Reading nanobody substitutions against a zinc-ribbon protein

The target is a transcriptional regulator from Halobacteria, with a helix-turn-helix domain fused to a zinc ribbon. The site lies mostly in the ribbon's loops, where cysteines sit among charged residues.

Target sequence: MENARTTREKIAASLRDGAETAASLAERHAISIDSAMRHVRHVARSVDGTDEEFLVRPPTCRDCGFDDFDEPLNLPSRCPECKSEAIEPPAFTIE

Starting nanobody: QVQLQESGGGLVQAGGSLRLSCAASGRTDDIISMGWFRQAPGKEREFVAAINVSSGSTNYADSVKGRFTISRDNAKNTVYLQMNSLKPEDTAVYYCAAVAPGPSPVLKKYWGQGTQVTVSS

Predicted structure:
């Protein structure tokens, strides 16, 4: 039973290849969105203090364009400015 | 890639009405929503109203609900702001905004140049 990479390691590799959302990672790795986000949070912590940088493209309100959410990794569902629930999700990368 | 041009601003007495227009040009097929913001002297720019292009859903700031109505001309990529029961507190530069794709996968907010609305007591 030789497995060179865990799901978390595969997610980190995906983030080095390009920008991903929680939903695209969930689909790519056949896991739930919640699980994908748990892995993303751990990957972000493991990148901290290395030569790499974890980057977040902010969530954006589709109705008014607000993009200054306090906690983007909590996958916000409602715009604080216009109250819309139409939120474009954040995207993540490692560079 | 999206240009916005406001019109319809001016001077009006309290209790009066104005209708603002905003015409979009350029890459208008990708516009997700259009709306209005305003900035009074010495204050930060604040949200007024928005309309989603595909659903027609509208959102308003609490300060304008019941007095202002946003609408859209589907054929011309133009939005309107009907402003009724105007108050001196509505005095501001009004900016049109549009939300559309920018560099992938980012959404971007595009701004017009603004039109002055002055409400005298």
């Amino acid at each position: 039973m030789e497995n060179a990479r865990t799901t978390r390691e595969k997610i980190a590799a995906s983030l080095r290849d390009g920008a991903e959302t929680a939903a695209s990672l969930a689909e790519r790795h056949a896991i739930s969105i919640d699980s994908a986000m748990r892995h993303v949070r751990h990957v972000a912590r493991s990148v901290d203090g290395t030569d790499e940088e974890f980057l977040v493209r902010p969530p954006t309100c589709r109705d008014c364009g607000f993009d200054d959410f306090d906690e983007p990794l909590n996958l916000p569902s409602r715009c604080p400015e216009c109250k819309s629930e139409a939120i474009e999700p954040p995207a993540f990368t490692i560079e | 890639q999206v240009q916005l041009q406001e019109s319809g601003g001016g001077l009006v007495q309290a209790g009066g009405s104005l209708r603002l227009s905003c015409a979009a040009s350029g890459r208008t097929d990708d516009i997700i929503s259009m709306g209005w913001f305003r900035q009074a002297p010495g204050k930060e720019r604040e949200f007024v109203a928005a309309i989603n292009v595909s659903s027609g859903s509208t959102n308003y700031a609490d300060s304008v609900k019941g007095r202002f109505t946003i609408s859209r001309d589907n054929a011309k990529n133009t939005v309107y702001l009907q402003m009724n029961s105007l108050k001196p507190e509505d005095t501001a530069v009004y900016y049109c905004a549009a939300v559309a794709p920018g560099p992938s996968p980012v959404l971007k907010k595009y701004w017009g140049q603004g039109t002055q609305v002055t409400v005298s007591s």

Structures and outcomes here are computed, with each substitution's effect deduced from a modelled interface and never measured. Numbering runs sequentially along each chain, without an antibody scheme. Substitutions are always in the binder, and each variant is built on and compared with the running best, initially the starting nanobody.

What does p.Asn59Leu/p.Leu107Asn do?

Prediction: Computed binding falls sharply, and no reliable pose emerges. In CDR2, Asn59 hydrogen-bonds to target Asp63, which leucine's side chain cannot do. In CDR3, Leu107 rests against target Thr60 and Glu88, and asparagine offers less nonpolar surface. Either mismatch could be responsible.

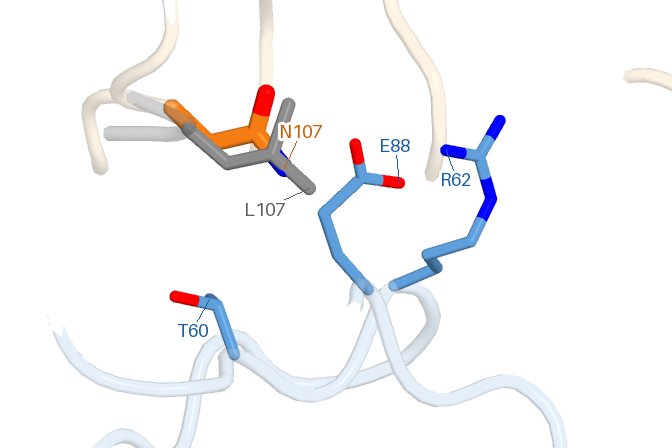
p.Leu107Asn overlaid on the earlier pose near target Thr60, Arg62 and Glu88, with old side chains gray, new ones orange and target residues blue. Throughout, dashed lines are the polar contacts of just the one model drawn; the text follows the consensus of the predictions, so the two can differ.

How does p.Ala50Gly/p.Val99Leu fare?

Prediction: The pair is predicted to diminish binding greatly, leaving the docking uncertain. Ala50 in CDR2 grazes target Asp63, and Val99 in CDR3 lies against target Cys64. Glycine removes a methyl group, while leucine's longer reach may disturb a close fit.

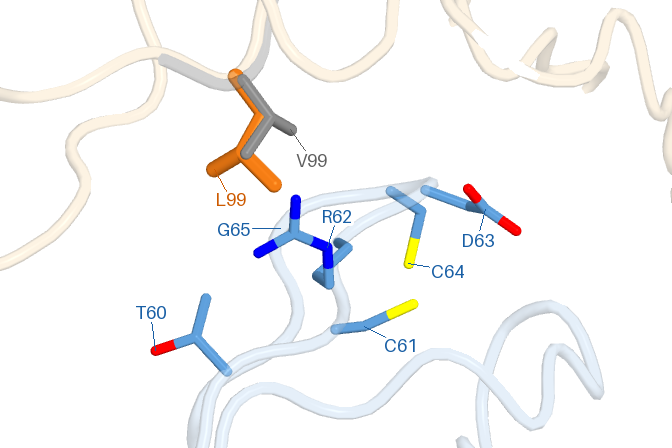
p.Val99Leu overlaid on the earlier pose beside target Thr60 through Gly65.

What follows from p.Ala50Arg/p.Pro105Trp?

Prediction: Computed binding drops steeply, with no dependable placement. Arginine might seem a partner for target Asp63, but it may not fit alanine's space. Tryptophan also adds bulk where the CDR3 residue Pro105 meets target Arg57.

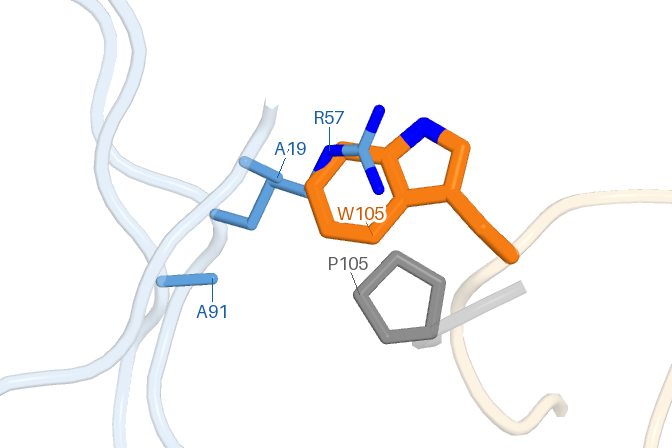
p.Pro105Trp overlaid on the earlier pose near target Ala19, Arg57 and Ala91.

What is the effect of p.Asn52Arg/p.Val99Thr?

Prediction: A large loss of binding is expected, and the pose is unresolved. Arginine may be too long to reproduce the hydrogen bond from Asn52 in CDR2 to target Asp63. Threonine keeps valine's shape but brings a hydroxyl to a nonpolar contact with target Cys64.

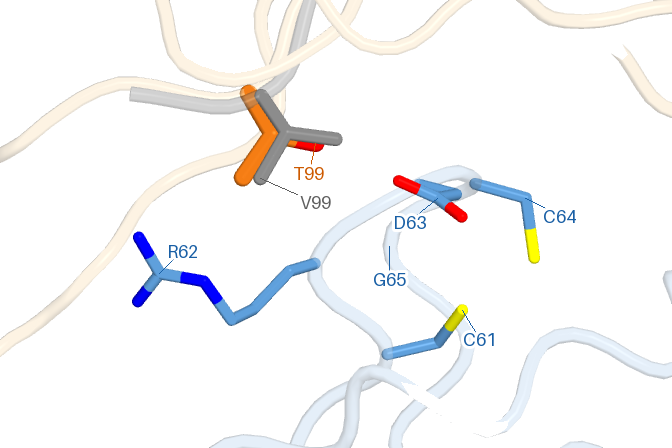
p.Val99Thr overlaid on the earlier pose beside target Cys61 through Gly65.

How does p.Leu107His/p.Lys109Arg compare?

Prediction: Computed binding goes far down, without a trustworthy complex. Lys109 in CDR3 hydrogen-bonds to the backbone of target Cys64 and touches Gly65, a role arginine could plausibly fill. Histidine's polar ring against target Thr60 and Glu88 is the likelier problem.

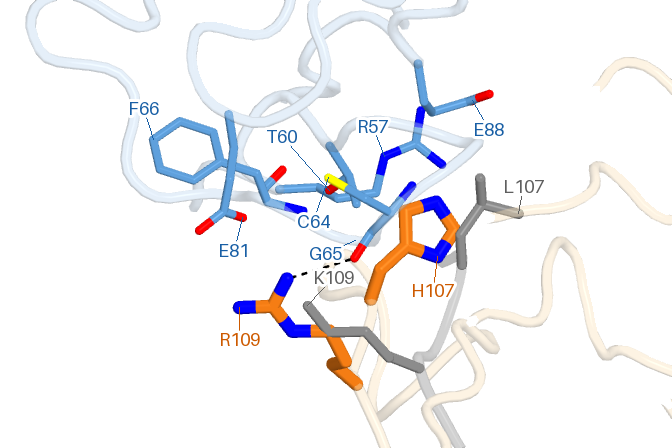
p.Lys109Arg and p.Leu107His with target Thr60, Cys64, Gly65 and Glu88.

What happens with p.Pro105Gly/p.Leu107Asn?

Prediction: Binding is predicted to diminish severely, and no settled pose appears. Glycine removes the ring that meets target Arg57 and may loosen CDR3. Asparagine again replaces leucine against target Thr60 and Glu88, though it is never tested alone.

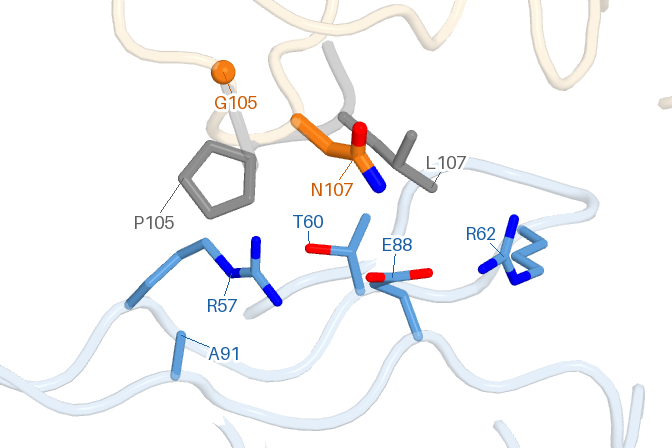
p.Leu107Asn and p.Pro105Gly with target Arg57, Thr60 and Glu88.

What about p.Ser104Thr/p.Leu107Ile?

Prediction: Computed binding is essentially unchanged, so neither substitution is kept. CDR3 position 104 makes no consistent contact with either side chain. Isoleucine preserves the contacts with target Thr60 and Glu88 and adds Arg62, suggesting that a similar hydrophobic residue can serve here.

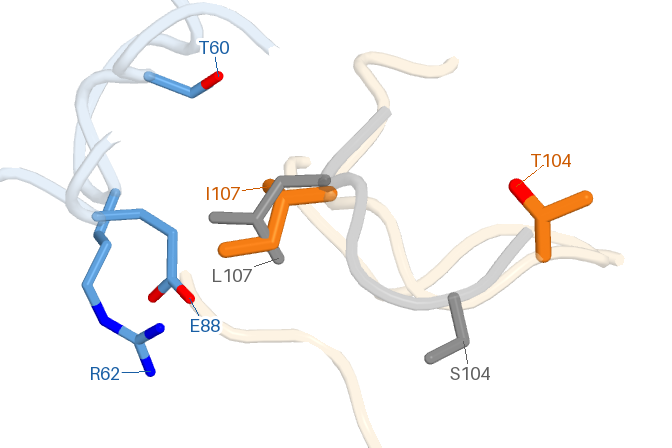
p.Leu107Ile and p.Ser104Thr with target Thr60, Arg62 and Glu88.

What does p.Pro101Arg/p.Pro105Asn do?

Prediction: The pair is predicted to boost binding and becomes the running best. Pro101 in CDR3 has no lasting contact, whereas Arg101 forms a salt bridge with target Glu88, despite the like charge of target Arg62 nearby. Asn105 only brushes target Arg57 and Glu88. The bridge may help, but removing two prolines could also let the loop settle differently.

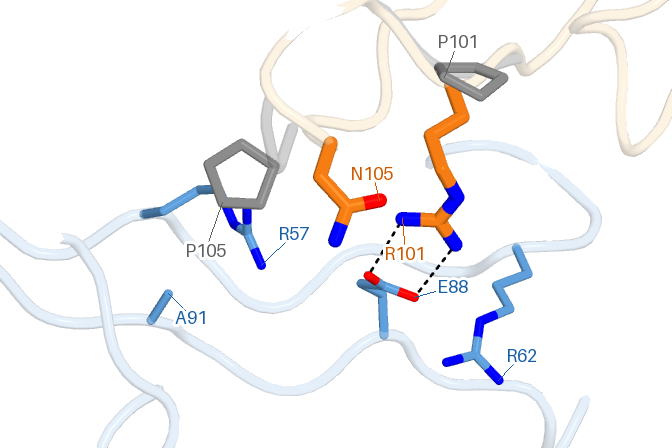
p.Pro105Asn and p.Pro101Arg with target Arg57, Arg62 and Glu88.

How does p.Val99Trp/p.Val106Asn fare?

Prediction: Computed binding goes down, and the nanobody docks differently. Val99 lies against target Cys64, and Val106 in CDR3 against target Arg57. Trp99 instead meets target Val56, Glu71, Pro72 and Leu73, hydrogen-bonding to Glu71, while Asn106 touches Val56. Tryptophan may be too large for the original seat.

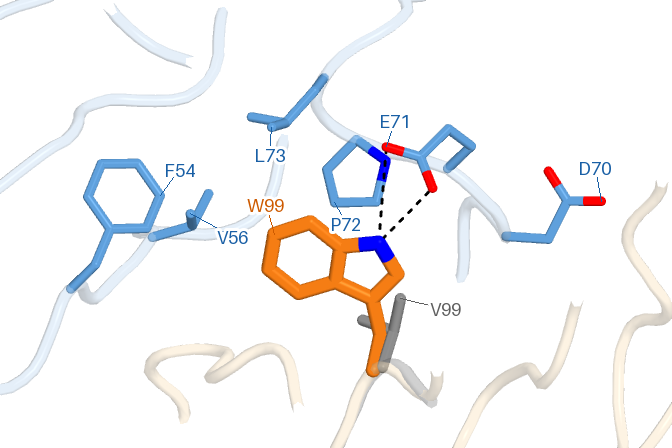
p.Val99Trp near target Val56, Glu71, Pro72 and Leu73, with the old binder overlaid on the new pose.

What comes of p.Val106Leu/p.Leu107Ile?

Prediction: These substitutions are predicted to diminish binding. Leu106 still meets target Arg57. Ile107 keeps target Thr60 and Glu88 but loses the Arg62 contact that Leu107 makes in the running best, while binder Val99 gains it. Such small shifts do not clearly explain the decline.

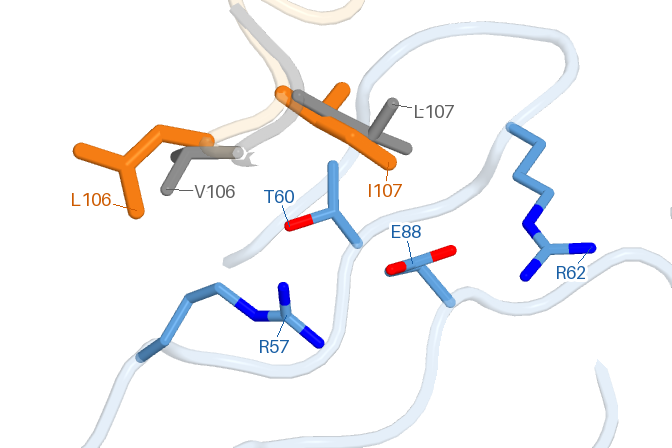
p.Leu107Ile and p.Val106Leu with target Arg57, Thr60, Arg62 and Glu88.

What is the effect of p.Ile32Met/p.Lys109Ser?

Prediction: Computed binding plunges, and the pose becomes unreliable. Ile32 in CDR1 leans on target Arg62, and methionine is a more flexible replacement. Serine is probably too short to reach the backbone of target Cys64 as lysine does.

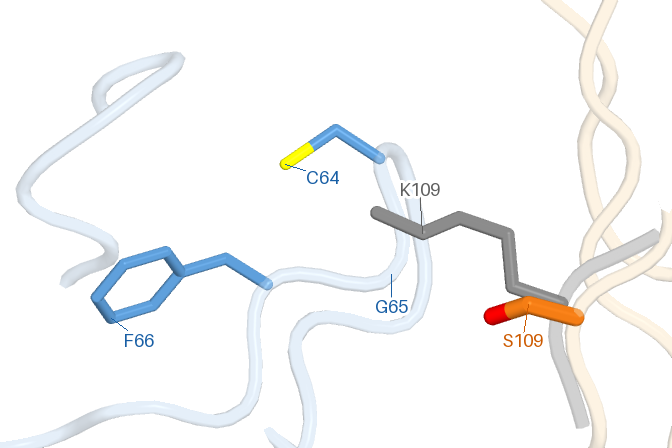
p.Lys109Ser overlaid on the earlier pose near target Cys64, Gly65 and Phe66.

How does p.Ser33Val/p.Val99Pro compare?

Prediction: Expected binding is much weaker, with no convincing docking. Ser33 in CDR1 hydrogen-bonds to the backbone of target Arg62 and Asp63, and valine lacks its hydroxyl. Proline may also distort CDR3 beside target Cys64.

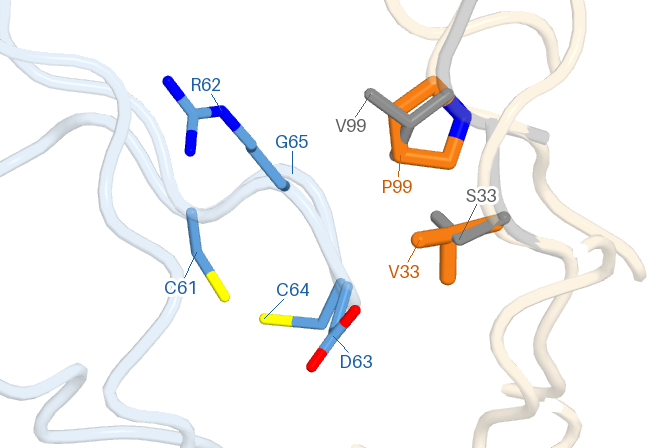
p.Ser33Val and p.Val99Pro overlaid on the earlier pose beside target Cys61 through Gly65.

What happens with p.Ser33Asn/p.Asn59Arg?

Prediction: The variant is predicted to diminish binding heavily and cannot be placed with confidence. Ser33 bonds to the target backbone, while Asn59 bonds to target Asp63 and touches Ser84. Both replacements can donate hydrogen bonds, but their extra length may spoil the geometry.

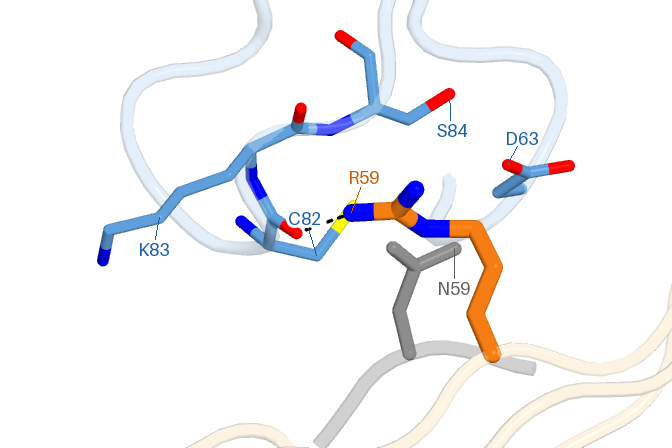
p.Asn59Arg with target Asp63, Cys82, Lys83 and Ser84.

What about p.Ile32Phe/p.Leu107Pro?

Prediction: Computed binding goes down. Phe32 still meets target Arg62, and Pro107 keeps target Thr60 and Glu88 but cedes its Arg62 contact to binder Val99. Binder Asn59 loses its hydrogen bond to target Asp63, and binder Arg101 its bridge to Glu88, so the cost may arise away from the substituted positions.

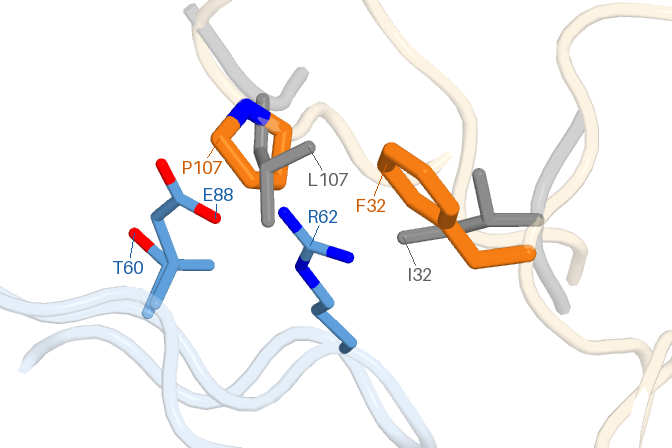
p.Leu107Pro and p.Ile32Phe with target Thr60, Arg62 and Glu88.

What does p.Arg101Leu/p.Lys109Arg do?

Prediction: Computed binding holds about level, and the running best stands. Arg109 reproduces lysine's contacts with target Cys64 and Gly65. Leu101 gives up both the bridge to target Glu88 and the probable repulsion from Arg62, which may offset each other. Binder Val99 gains target Gly65 as Leu107 loses Arg62. The bridge thus looks dispensable.

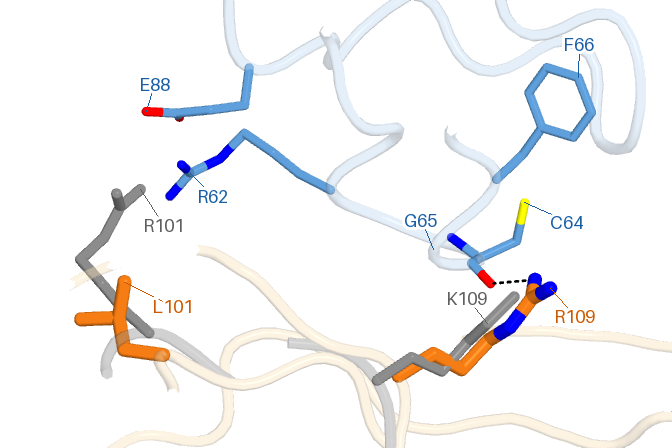
p.Lys109Arg and p.Arg101Leu with target Arg62, Cys64, Gly65 and Glu88.

How does p.Asn52Gln/p.Val106Arg fare?

Prediction: Computed binding goes up, and both substitutions join the running best. Gln52, one methylene longer, keeps the hydrogen bond to target Asp63 and adds one to the Arg62 backbone. Arg106 retains target Arg57, reaches Pro58 and forms a salt bridge with Asp67. Elsewhere, binder Asn59 gains a bond to the backbone of target Cys82, and several packing contacts shift. The added polar links plausibly help, though neither substitution is isolated.

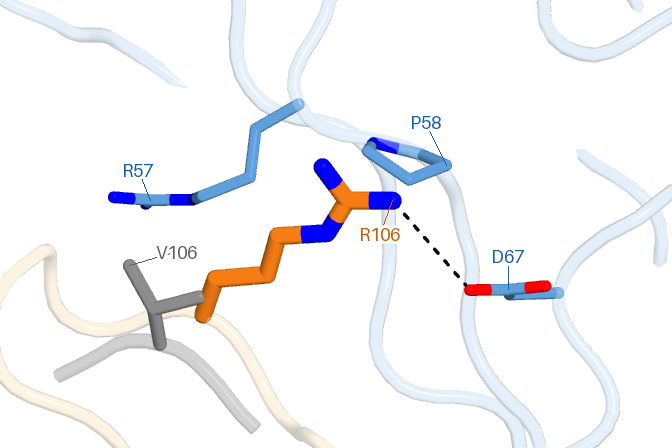
p.Val106Arg with target Arg57, Pro58 and Asp67.

What follows from p.Gln52Thr/p.Asn59Ala?

Prediction: Binding is predicted to diminish drastically, with no credible pose. Both original amides hydrogen-bond to target Asp63, and they also hold the backbone at Arg62 and Cys82, respectively. Threonine is probably too short to substitute, and alanine has no polar side chain.

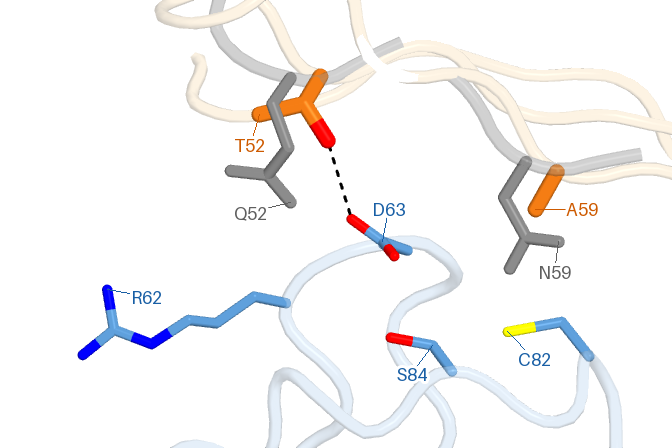
p.Gln52Thr and p.Asn59Ala with target Arg62, Asp63, Cys82 and Ser84.

What is the effect of p.Ser33Arg/p.Val99Tyr?

Prediction: Computed binding falls a long way, and the docking is indeterminate. Ser33 bonds to the backbone of target Arg62 and Asp63, while Val99 lies against Cys64 and Gly65. Large replacements so near the target backbone probably crowd it.

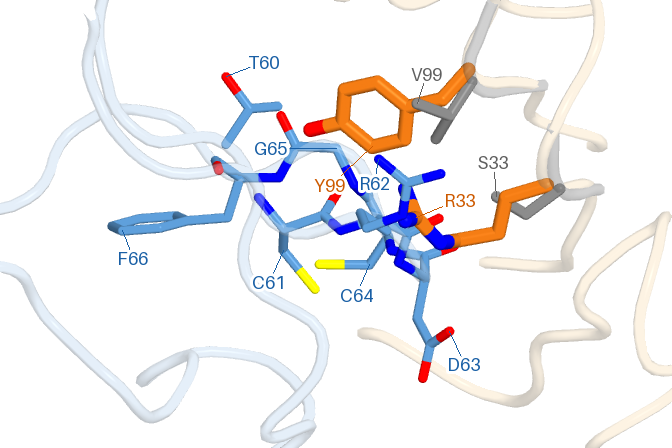
p.Ser33Arg and p.Val99Tyr overlaid on the earlier pose beside target Thr60 through Phe66.

How does p.Ile32Leu/p.Leu107Val compare?

Prediction: Computed binding goes down sharply. Leu32 still touches target Arg62, and Val107 still touches Thr60 and Glu88. However, binder Gln52 loses its bond to the Arg62 backbone, and binder Arg106 loses Pro58 and the Asp67 bridge. New packing by binder Ser33 and Val99 apparently cannot compensate. Even conservative substitutions may shift the wider interface.

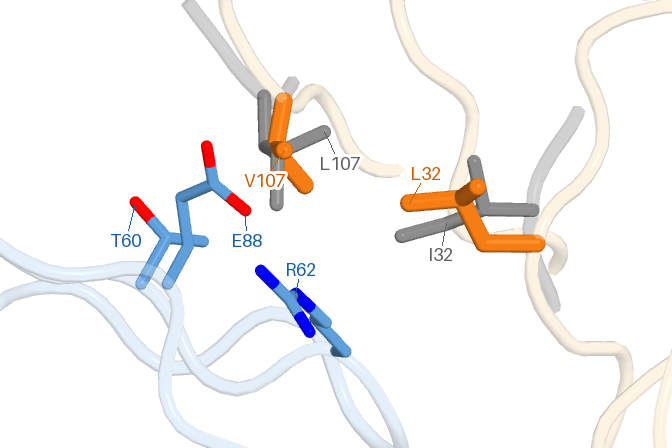
p.Leu107Val and p.Ile32Leu with target Thr60, Arg62 and Glu88.

The overall best carries p.Asn52Gln/p.Pro101Arg/p.Pro105Asn/p.Val106Arg. It is predicted to bind far better than the starting nanobody, although its modelled interface is only moderately certain.

Final nanobody: QVQLQESGGGLVQAGGSLRLSCAASGRTDDIISMGWFRQAPGKEREFVAAIQVSSGSTNYADSVKGRFTISRDNAKNTVYLQMNSLKPEDTAVYYCAAVARGPSNRLKKYWGQGTQVTVSS

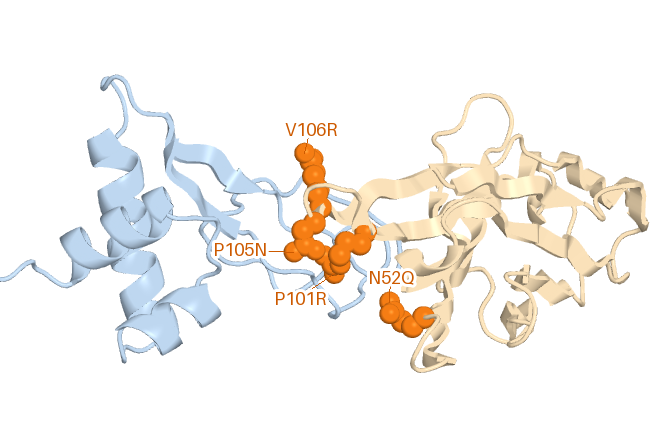
The final complex, with the target pale blue, the binder pale orange and side chains that differ from the start as orange spheres.

The predictions favor a binder that closely fits the target loop from Arg62 to Gly65. Its polar grip comes from a small hydroxyl at binder position 33, amides at 52 and 59 sharing target Asp63, and lysine or arginine at 109 reaching the Cys64 backbone. Binder Ile32, Ala50, Val99 and Leu107 supply aliphatic packing, with framework Phe37 and Phe47 against target Cys64. Arginine at binder position 106 suits target Asp67, while arginine at 101, alongside Asn105, seems optional.

The predictions disfavor bulk at binder positions 33, 50 and 99, loss of the amides at 52 and 59, polar residues at 107 and a short side chain at 109. Every variant altering Ile32, Ser33, Asn59 or Val99 lowers computed binding, though paired substitutions leave individual blame uncertain.